# An antibody Fv against an Aquisalinus monooxygenase

The binder covered a patch of helices, strands and loops on the antibiotic biosynthesis monooxygenase from Aquisalinus, where acidic and basic side chains lay among nonpolar ones. All structures and changes in binding described here were computed, not measured.

Target sequence: MSFAVLYQWKVDPDRIADFRLAWRELTKGFIEECGGMGSRLHHTKDGWWAAYARWPDEESRDKARLSEAYVDASTVMKEVVLERRPEITMIITDDLLTQTHHGVE

Starting Fv: VH: QVQLQQPGAELVKPGASVKLSCKASGYTFTDYYLNWVKQRPGQGLEWIGNIYPGTGDTNYNEKFKRKATLTVDTSSSTAYMQLSSLTSDDSAVYYCVRLLDSKTILSYWGQGTLVTVSA VL: DIVMTQAAPSVSVTPGESVSISCRSSKSLLDINGNSRVYWFLQRPGQSPQLLIYRVSKRASGVPDRFSGSGSGTAFTLRISRVEAEDVGVYYCLQTTFDTATFGAGTKLELK

The predicted pose of the binder on its target:
């Protein structure tokens, strides 16, 4: 697996719980329906929220934006997101991450 | 039902520090920013800052950056504000606040702690 | 550092009549979605502040429809129609559109 994307958002501080819920639902939909390979959500030291997401390839990620999962969840996320940084697309060159206890089945 | 519990009063001497507490109940403490607000007697409201207990992220009004320090203890669902180098200008009521609950459409305010700085 | 200005420190109104309270920000409060997060609070004597309006124009739970909010960008207004004795107190605007929040200085509503 060699393709990853970094997303970064500034989120309404009164709506963080709504954002996190929408992000979880979106990510589940991507995994179940769109070939998404998982993601992690982070709160950064400079007050942003960042998600590292893995995909089989860029085409799979681009198609996911046409899915019902994206349309439903993106409405809520647009409502609570105040700013976005440009996404960063990446090729994985070395992978030394360990699995969490949540793991793959 | 959301509650924010604060002690009623603190009497402190000039130059000292005080640590004010706000114990939260009735909601997931780590999911929402908690705000702190100052009100001097007969004066208006001033926003001091906020903290997200889930990660410890803080934002401060520039006026209070060197006066107030916000922390949390997630195991007791308690937020703290430390005020340093106290002067008579720090004599005020201090509220902890959840500004907006998107489901109930209410704000939640503690009853406030009256800090009195006296020589 | 955004300043919120309530130019009138007090307003007087005859019971049953209408009043407007103004709040102006030093900077446009539009986010990237074209929305603003401006609140109005009422603090009655001896009480904690009560939320009246959020997101410029939406009423909080239990707030009568004689309270309404409007505005955009830098200018915001709270309108109270058919003013009653229970409306006496100090009204504060608050902005939270960016990383920090700022209250206006407050406008006291008095009955004539």
């Amino acid at each position: 697996m060699s393709f990853a994307v970094l997303y970064q958002w500034k989120v309404d501080p009164d709506r963080i719980a709504d954002f996190r819920l929408a992000w979880r639902e979106l990510t589940k939909g991507f995994i179940e329906e769109c070939g998404g390979m998982g993601s992690r959500l982070h709160h950064t030291k400079d007050g942003w929220w960042a998600a590292y997401a893995r995909w089989p390839d860029e085409e799979s990620r681009d198609k996911a934006r046409l899915s019902e999962a994206y349309v439903d969840a993106s409405t809520v996320m647009k409502e609570v997101v105040l700013e976005r940084r440009p996404e960063i697309t990446m090729i994985i060159t070395d992978d030394l991450l360990t699995q969490t206890h949540h793991g793959v089945e | 039902q959301v509650q924010l519990q604060q002690p009623g009063a603190e009497l402190v001497k000039p130059g000292a520090s005080v640590k004010l507490s706000c114990k939260a109940s009735g909601y997931t403490f780590t999911d929402y920013y908690l705000n702190w607000v100052k009100q001097r007697p007969g004066q208006g409201l001033e926003w001091i800052g906020n903290i997200y207990p889930g990660t410890g992220d803080t934002n401060y009004n520039e006026k209070f950056k060197r006066k107030a320090t916000l922390t949390v203890d997630t195991s007791s669902s308690t937020a703290y504000m430390q005020l340093s180098s106290l002067t008579s200008d720090d004599s005020a009521v201090y509220y902890c606040v959840r500004l907006l609950d998107s489901k109930t459409i209410l704000s939640y305010w503690g009853q406030g702690t009256l800090v009195t700085v006296s020589a | 550092d955004i300043v919120m200005t309530q130019a009138a420190p007090s307003v007087s109104v005859t019971p049953g009549e209408s009043v407007s309270i103004s709040c102006r920000s030093s900077k446009s409060l539009l986010d990237i979605n074209g929305n603003s997060r401006v609140y109005w609070f009422l603090q009655r004597p001896g009480q904690s502040p009560q939320l009246l309006i959020y997101r410029v124009s939406k009423r909080a739970s239990g707030v009568p429809d004689r309270f309404s909010g409007s505005g955009s960008g830098t200018a915001f207004t709270l309108r109270i129609s058919r003013v009653e004795a229970e409306d006496v107190g100090v009204y504060y605007c608050l902005q939270t559109t960016f990383d920090t929040a700022t209250f206006g200085a407050g406008t006291k509503l008095e009955l004539k």

Numbering runs sequentially along each chain. Binder residues are marked heavy or light, and all others belong to the target. Each step began from the parent, the best design up to that point.

## 1. Heavy Y32L and light D31Y

Together, heavy Y32L and light D31Y were a large predicted loss for binding. In the parent, heavy Y32 in CDR-H1 rested against target A17, and light D31 in CDR-L1 against target L82. The variant could not be placed reliably on the target, and neither swap could be blamed alone. Both were dropped.

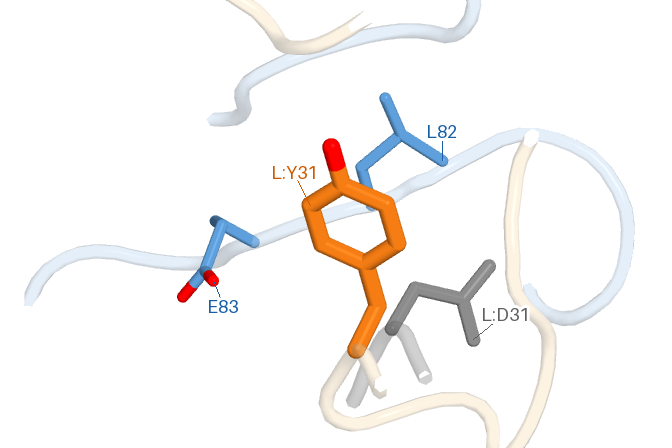
Light D31Y is shown near target L82 and E83, with the old side chain gray, the new one orange and target residues blue. Dashes in these pictures mark polar contacts in a single prediction; some don't hold up in repeat predictions, and the text doesn't count them.

## 2. Heavy D57F

Here heavy D57F raised predicted binding and gave a new parent. The aspartate in CDR-H2 had touched only target H43, whereas phenylalanine also reached K45, D46 and G47. The ring probably helped by covering more of this turn, and perhaps by removing a negative charge near target D46.

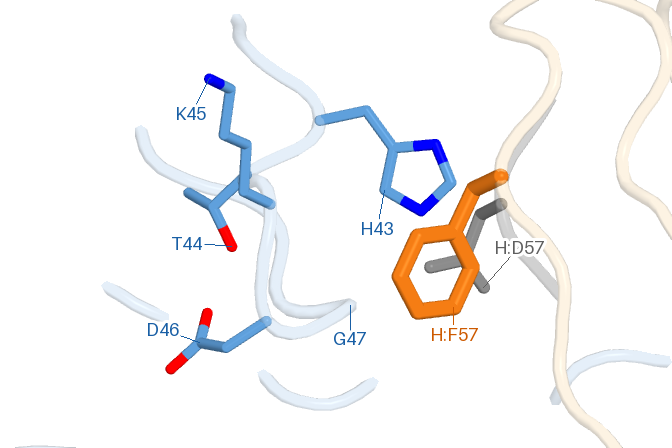
Heavy D57F is shown with target H43 through G47.

## 3. Heavy Y33S

Computationally, the binder carrying heavy Y33S bound far less favorably than the parent and was set aside. The CDR-H1 tyrosine had lain against target P13 and I16. No dependable pose emerged with serine, which was presumably too small and polar to cover that nonpolar spot.

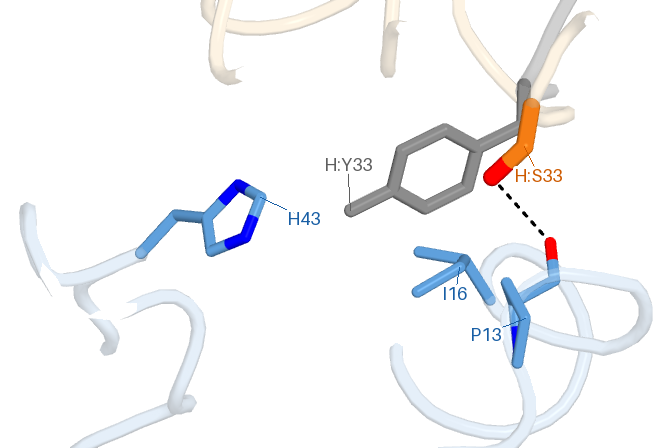
Heavy Y33S is shown with target P13, I16 and H43.

## 4. Heavy T55N

Heavy T55N greatly weakened modelled binding to the target, so threonine stayed. In CDR-H2, it had both hydrogen-bonded to target H43 and packed against it. Asparagine kept only the hydrogen bond, suggesting that the close fit of the branched threonine mattered.

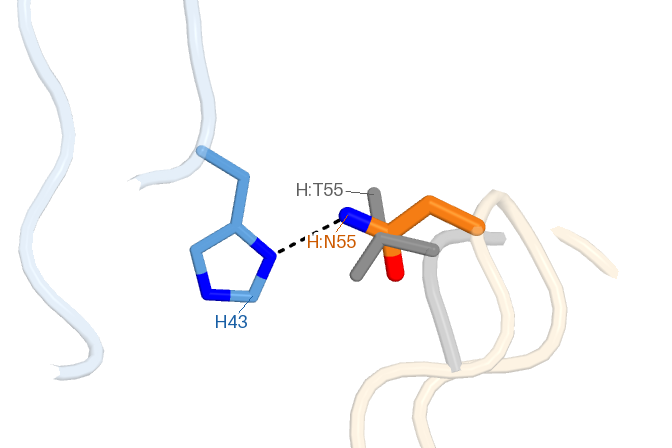
Heavy T55N is shown beside target H43.

## 5. Light N33L

Light N33L was a large loss for predicted binding and was discarded. In the starting complex, this CDR-L1 asparagine hydrogen-bonded to the backbone of target K78 and V81. A leucine side chain, though similar in size, cannot make such bonds, which may be why the variant's placement was uncertain.

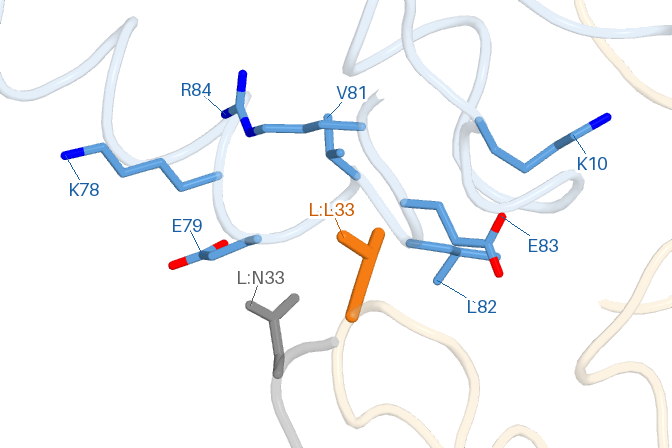
Light N33L, laid onto the earlier design's pose, is shown with target K10, K78, E79 and V81 through R84.

## 6. Heavy L100F

Here heavy L100F kept computed binding about steady, and the parent stood. Leucine in CDR-H3 had contacted target D14. Phenylalanine reached R15 as well, and heavy S102 also settled against R15, but the extra contact brought no clear benefit.

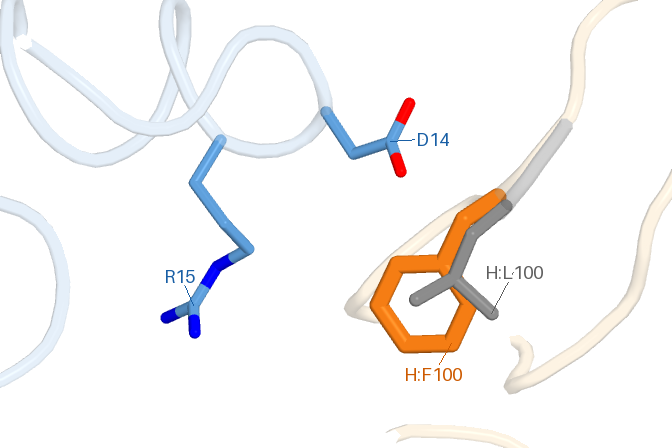
Heavy L100F is shown with target D14 and R15.

## 7. Light I32D and light T96N

Computationally, the binder carrying light I32D and light T96N bound more favorably than the parent, and both swaps were kept. Light I32 in CDR-L1 had packed against target L82 and shared a main-chain hydrogen bond with it. Aspartate preserved both interactions, touched E83 and hydrogen-bonded to the backbone of R84.

In CDR-L3, light T96 had made no lasting contact, and asparagine only grazed target P13 and D14. Elsewhere, heavy S102 gained contact with target R15, while light R37 lost contact with L82. The bond to R84 offered a plausible explanation for the gain, but the swaps were not tested separately.

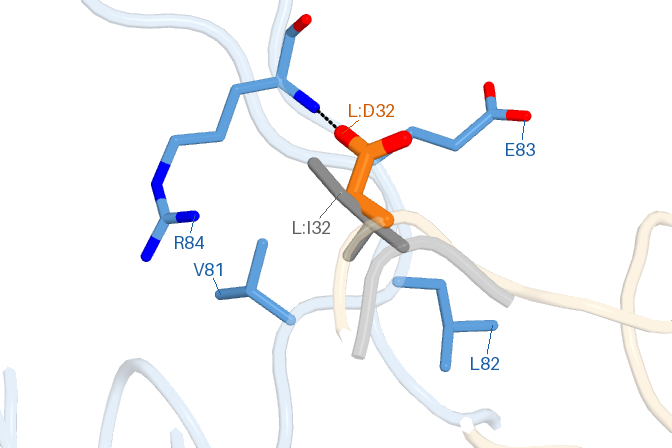
Light I32D is shown with target V81 through R84.

## 8. Light D31N and light D32K

Light D31N with light D32K weakened predicted binding to the target, and neither was retained. Light N31 merely brushed target L82, while light K32 lost the aspartate's hold on L82, E83 and R84. Light N33 also lost its bond to the K78 backbone.

New contacts did not compensate: light R37 met target P13 and formed a salt bridge with D14, and light R55 paired with D12. The pattern suggested that the light chain had shifted, though either swap could have been responsible.

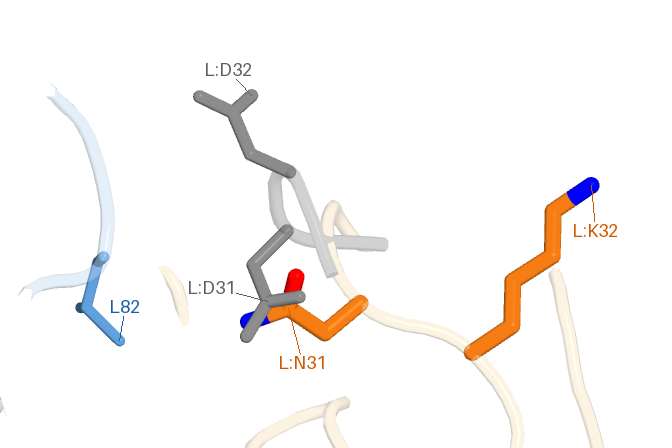
Light D31N and light D32K are shown near target L82, with the old binder laid onto the new pose.

## 9. Heavy D31Y and light D99E

Heavy D31Y with light D99E was a large computed loss for binding, leaving the parent in place. In CDR-H1, tyrosine traded a salt bridge with target R20 for packing against A17 and R20. In CDR-L3, glutamate preserved the salt bridge with target K10. Light D32 meanwhile lost its bond to the R84 backbone. The broken ion pair was a likely cost, but the longer glutamate could also have contributed.

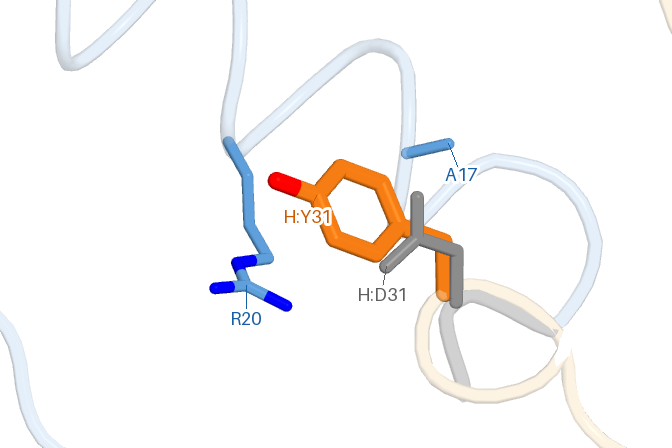
Heavy D31Y is shown with target A17 and R20.

## 10. Heavy L100N

Here heavy L100N lowered predicted binding and was not kept. Asparagine scarcely reached target D14, against which leucine had packed, although light N96 gained a hydrogen bond to D14. Since phenylalanine had been tolerated, the position appeared to prefer nonpolar bulk, even beside a charged residue.

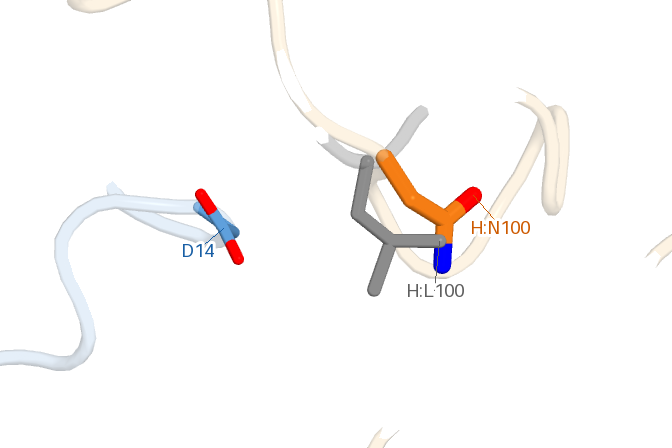
Heavy L100N is shown beside target D14.

## 11. Light D32F

Computationally, the binder carrying light D32F bound less favorably than the parent, so aspartate remained. Phenylalanine touched target E83 but gave up the packing against L82 and the hydrogen bonds to the L82 and R84 backbone. Like lysine earlier, it may have been too large to sit closely along this strand.

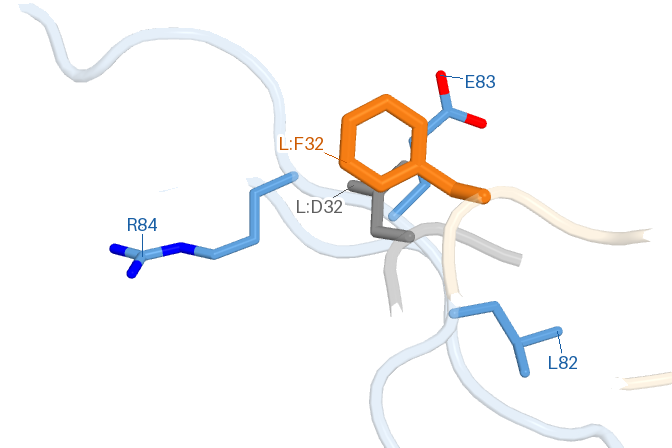
Light D32F is shown with target L82, E83 and R84.

## 12. Light Y39K

Light Y39K strengthened modelled binding to the target and was carried forward. The CDR-L1 tyrosine had hydrogen-bonded to target D14, and lysine formed a salt bridge instead. Light N96 also gained a hydrogen bond to D14, and light R37 regained contact with target L82. Pairing the carboxylate with a positive charge was the likeliest source of the gain.

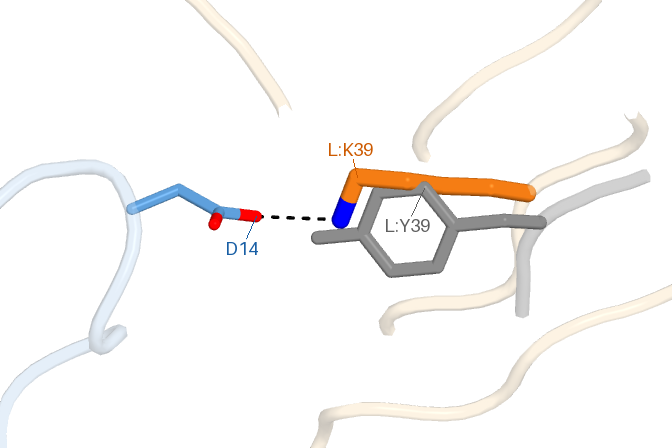
Light Y39K is shown beside target D14.

## 13. Light F98R

Light F98R was roughly binding-neutral in the prediction and was not adopted. The CDR-L3 phenylalanine had no persistent target contact, and arginine only skimmed target P13. The position seemed too peripheral for the added charge to matter.

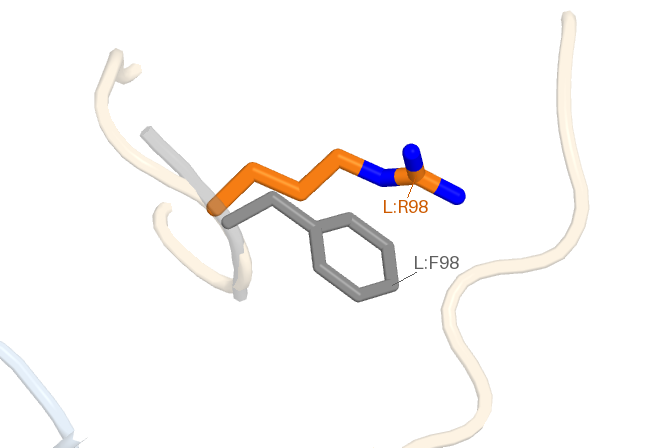
Light F98R is shown, with no target residue close enough to draw.

## 14. Heavy I105G

Here heavy I105G kept predicted binding about level, and the parent was retained. Neither residue at this CDR-H3 position engaged the target steadily. Hydrogen bonds from light D32 to the target R84 backbone and from light R37 to the E79 backbone disappeared without evident cost, a caution against crediting the R84 bond alone for earlier outcomes.

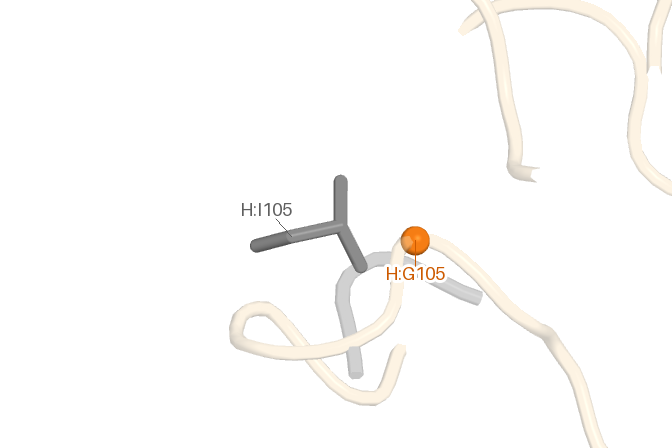
Heavy I105G is shown, with no target residue near enough to include.

## 15. Heavy F57Y

Computationally, the binder carrying heavy F57Y bound comparably to the parent, and phenylalanine stayed. Both rings lay against target H43, D46 and G47. The shared aromatic surface apparently did the work, with little added by the hydroxyl.

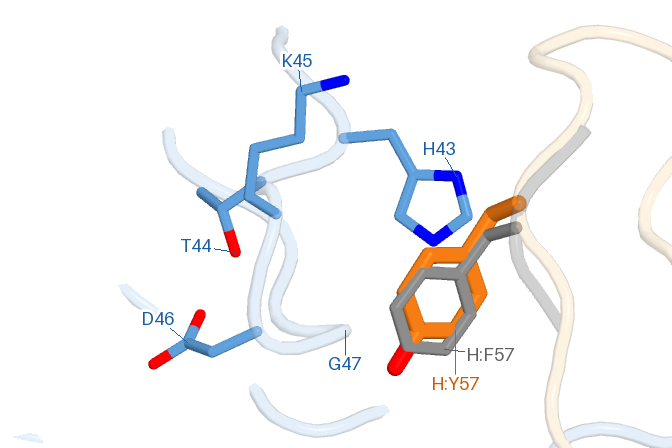
Heavy F57Y is shown with target H43 through G47.

## What the target asked of a binder

The best design came from step 12 and carried heavy D57F with light I32D, Y39K and T96N. It was predicted to bind far better than the start, with a confidently modelled interface.

Final Fv: VH: QVQLQQPGAELVKPGASVKLSCKASGYTFTDYYLNWVKQRPGQGLEWIGNIYPGTGFTNYNEKFKRKATLTVDTSSSTAYMQLSSLTSDDSAVYYCVRLLDSKTILSYWGQGTLVTVSA VL: DIVMTQAAPSVSVTPGESVSISCRSSKSLLDDNGNSRVKWFLQRPGQSPQLLIYRVSKRASGVPDRFSGSGSGTAFTLRISRVEAEDVGVYYCLQNTFDTATFGAGTKLELK

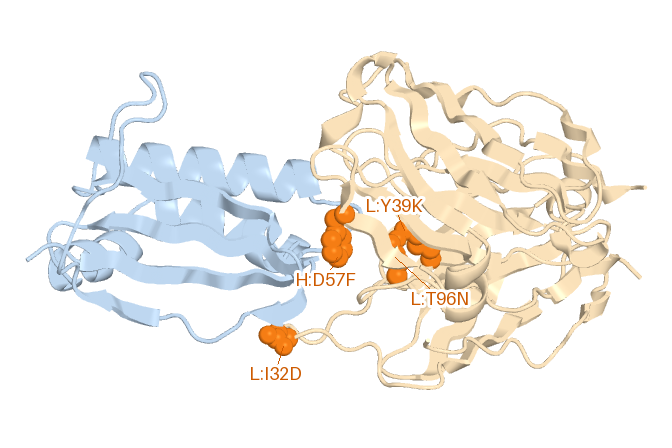
The final complex is shown with the target pale blue, the binder pale orange and side chains that differ from the start as orange spheres.

On the heavy chain, the predictions favored close packing: an aromatic ring at 57 over target H43, D46 and G47, tyrosine at 33 over P13 and I16, threonine at 55 against H43, and leucine or phenylalanine at 100 beside D14. Heavy Y52 and S102 also made contacts but were never varied.

On the light chain, they favored polar partners: aspartate at 32 along target L82 to R84, asparagine at 33 for the K78 backbone, and lysine at 39 opposite D14. The best design also retained salt bridges from heavy D31 to target R20, light R37 to D12 and light D99 to K10, none of them tested alone.

The predictions argued against small polar replacements at heavy 33 and 100, asparagine at heavy 55, and phenylalanine at light 32 or leucine at light 33, where the binder met the target's backbone. Swaps at heavy 105 and light 98 offered little either way.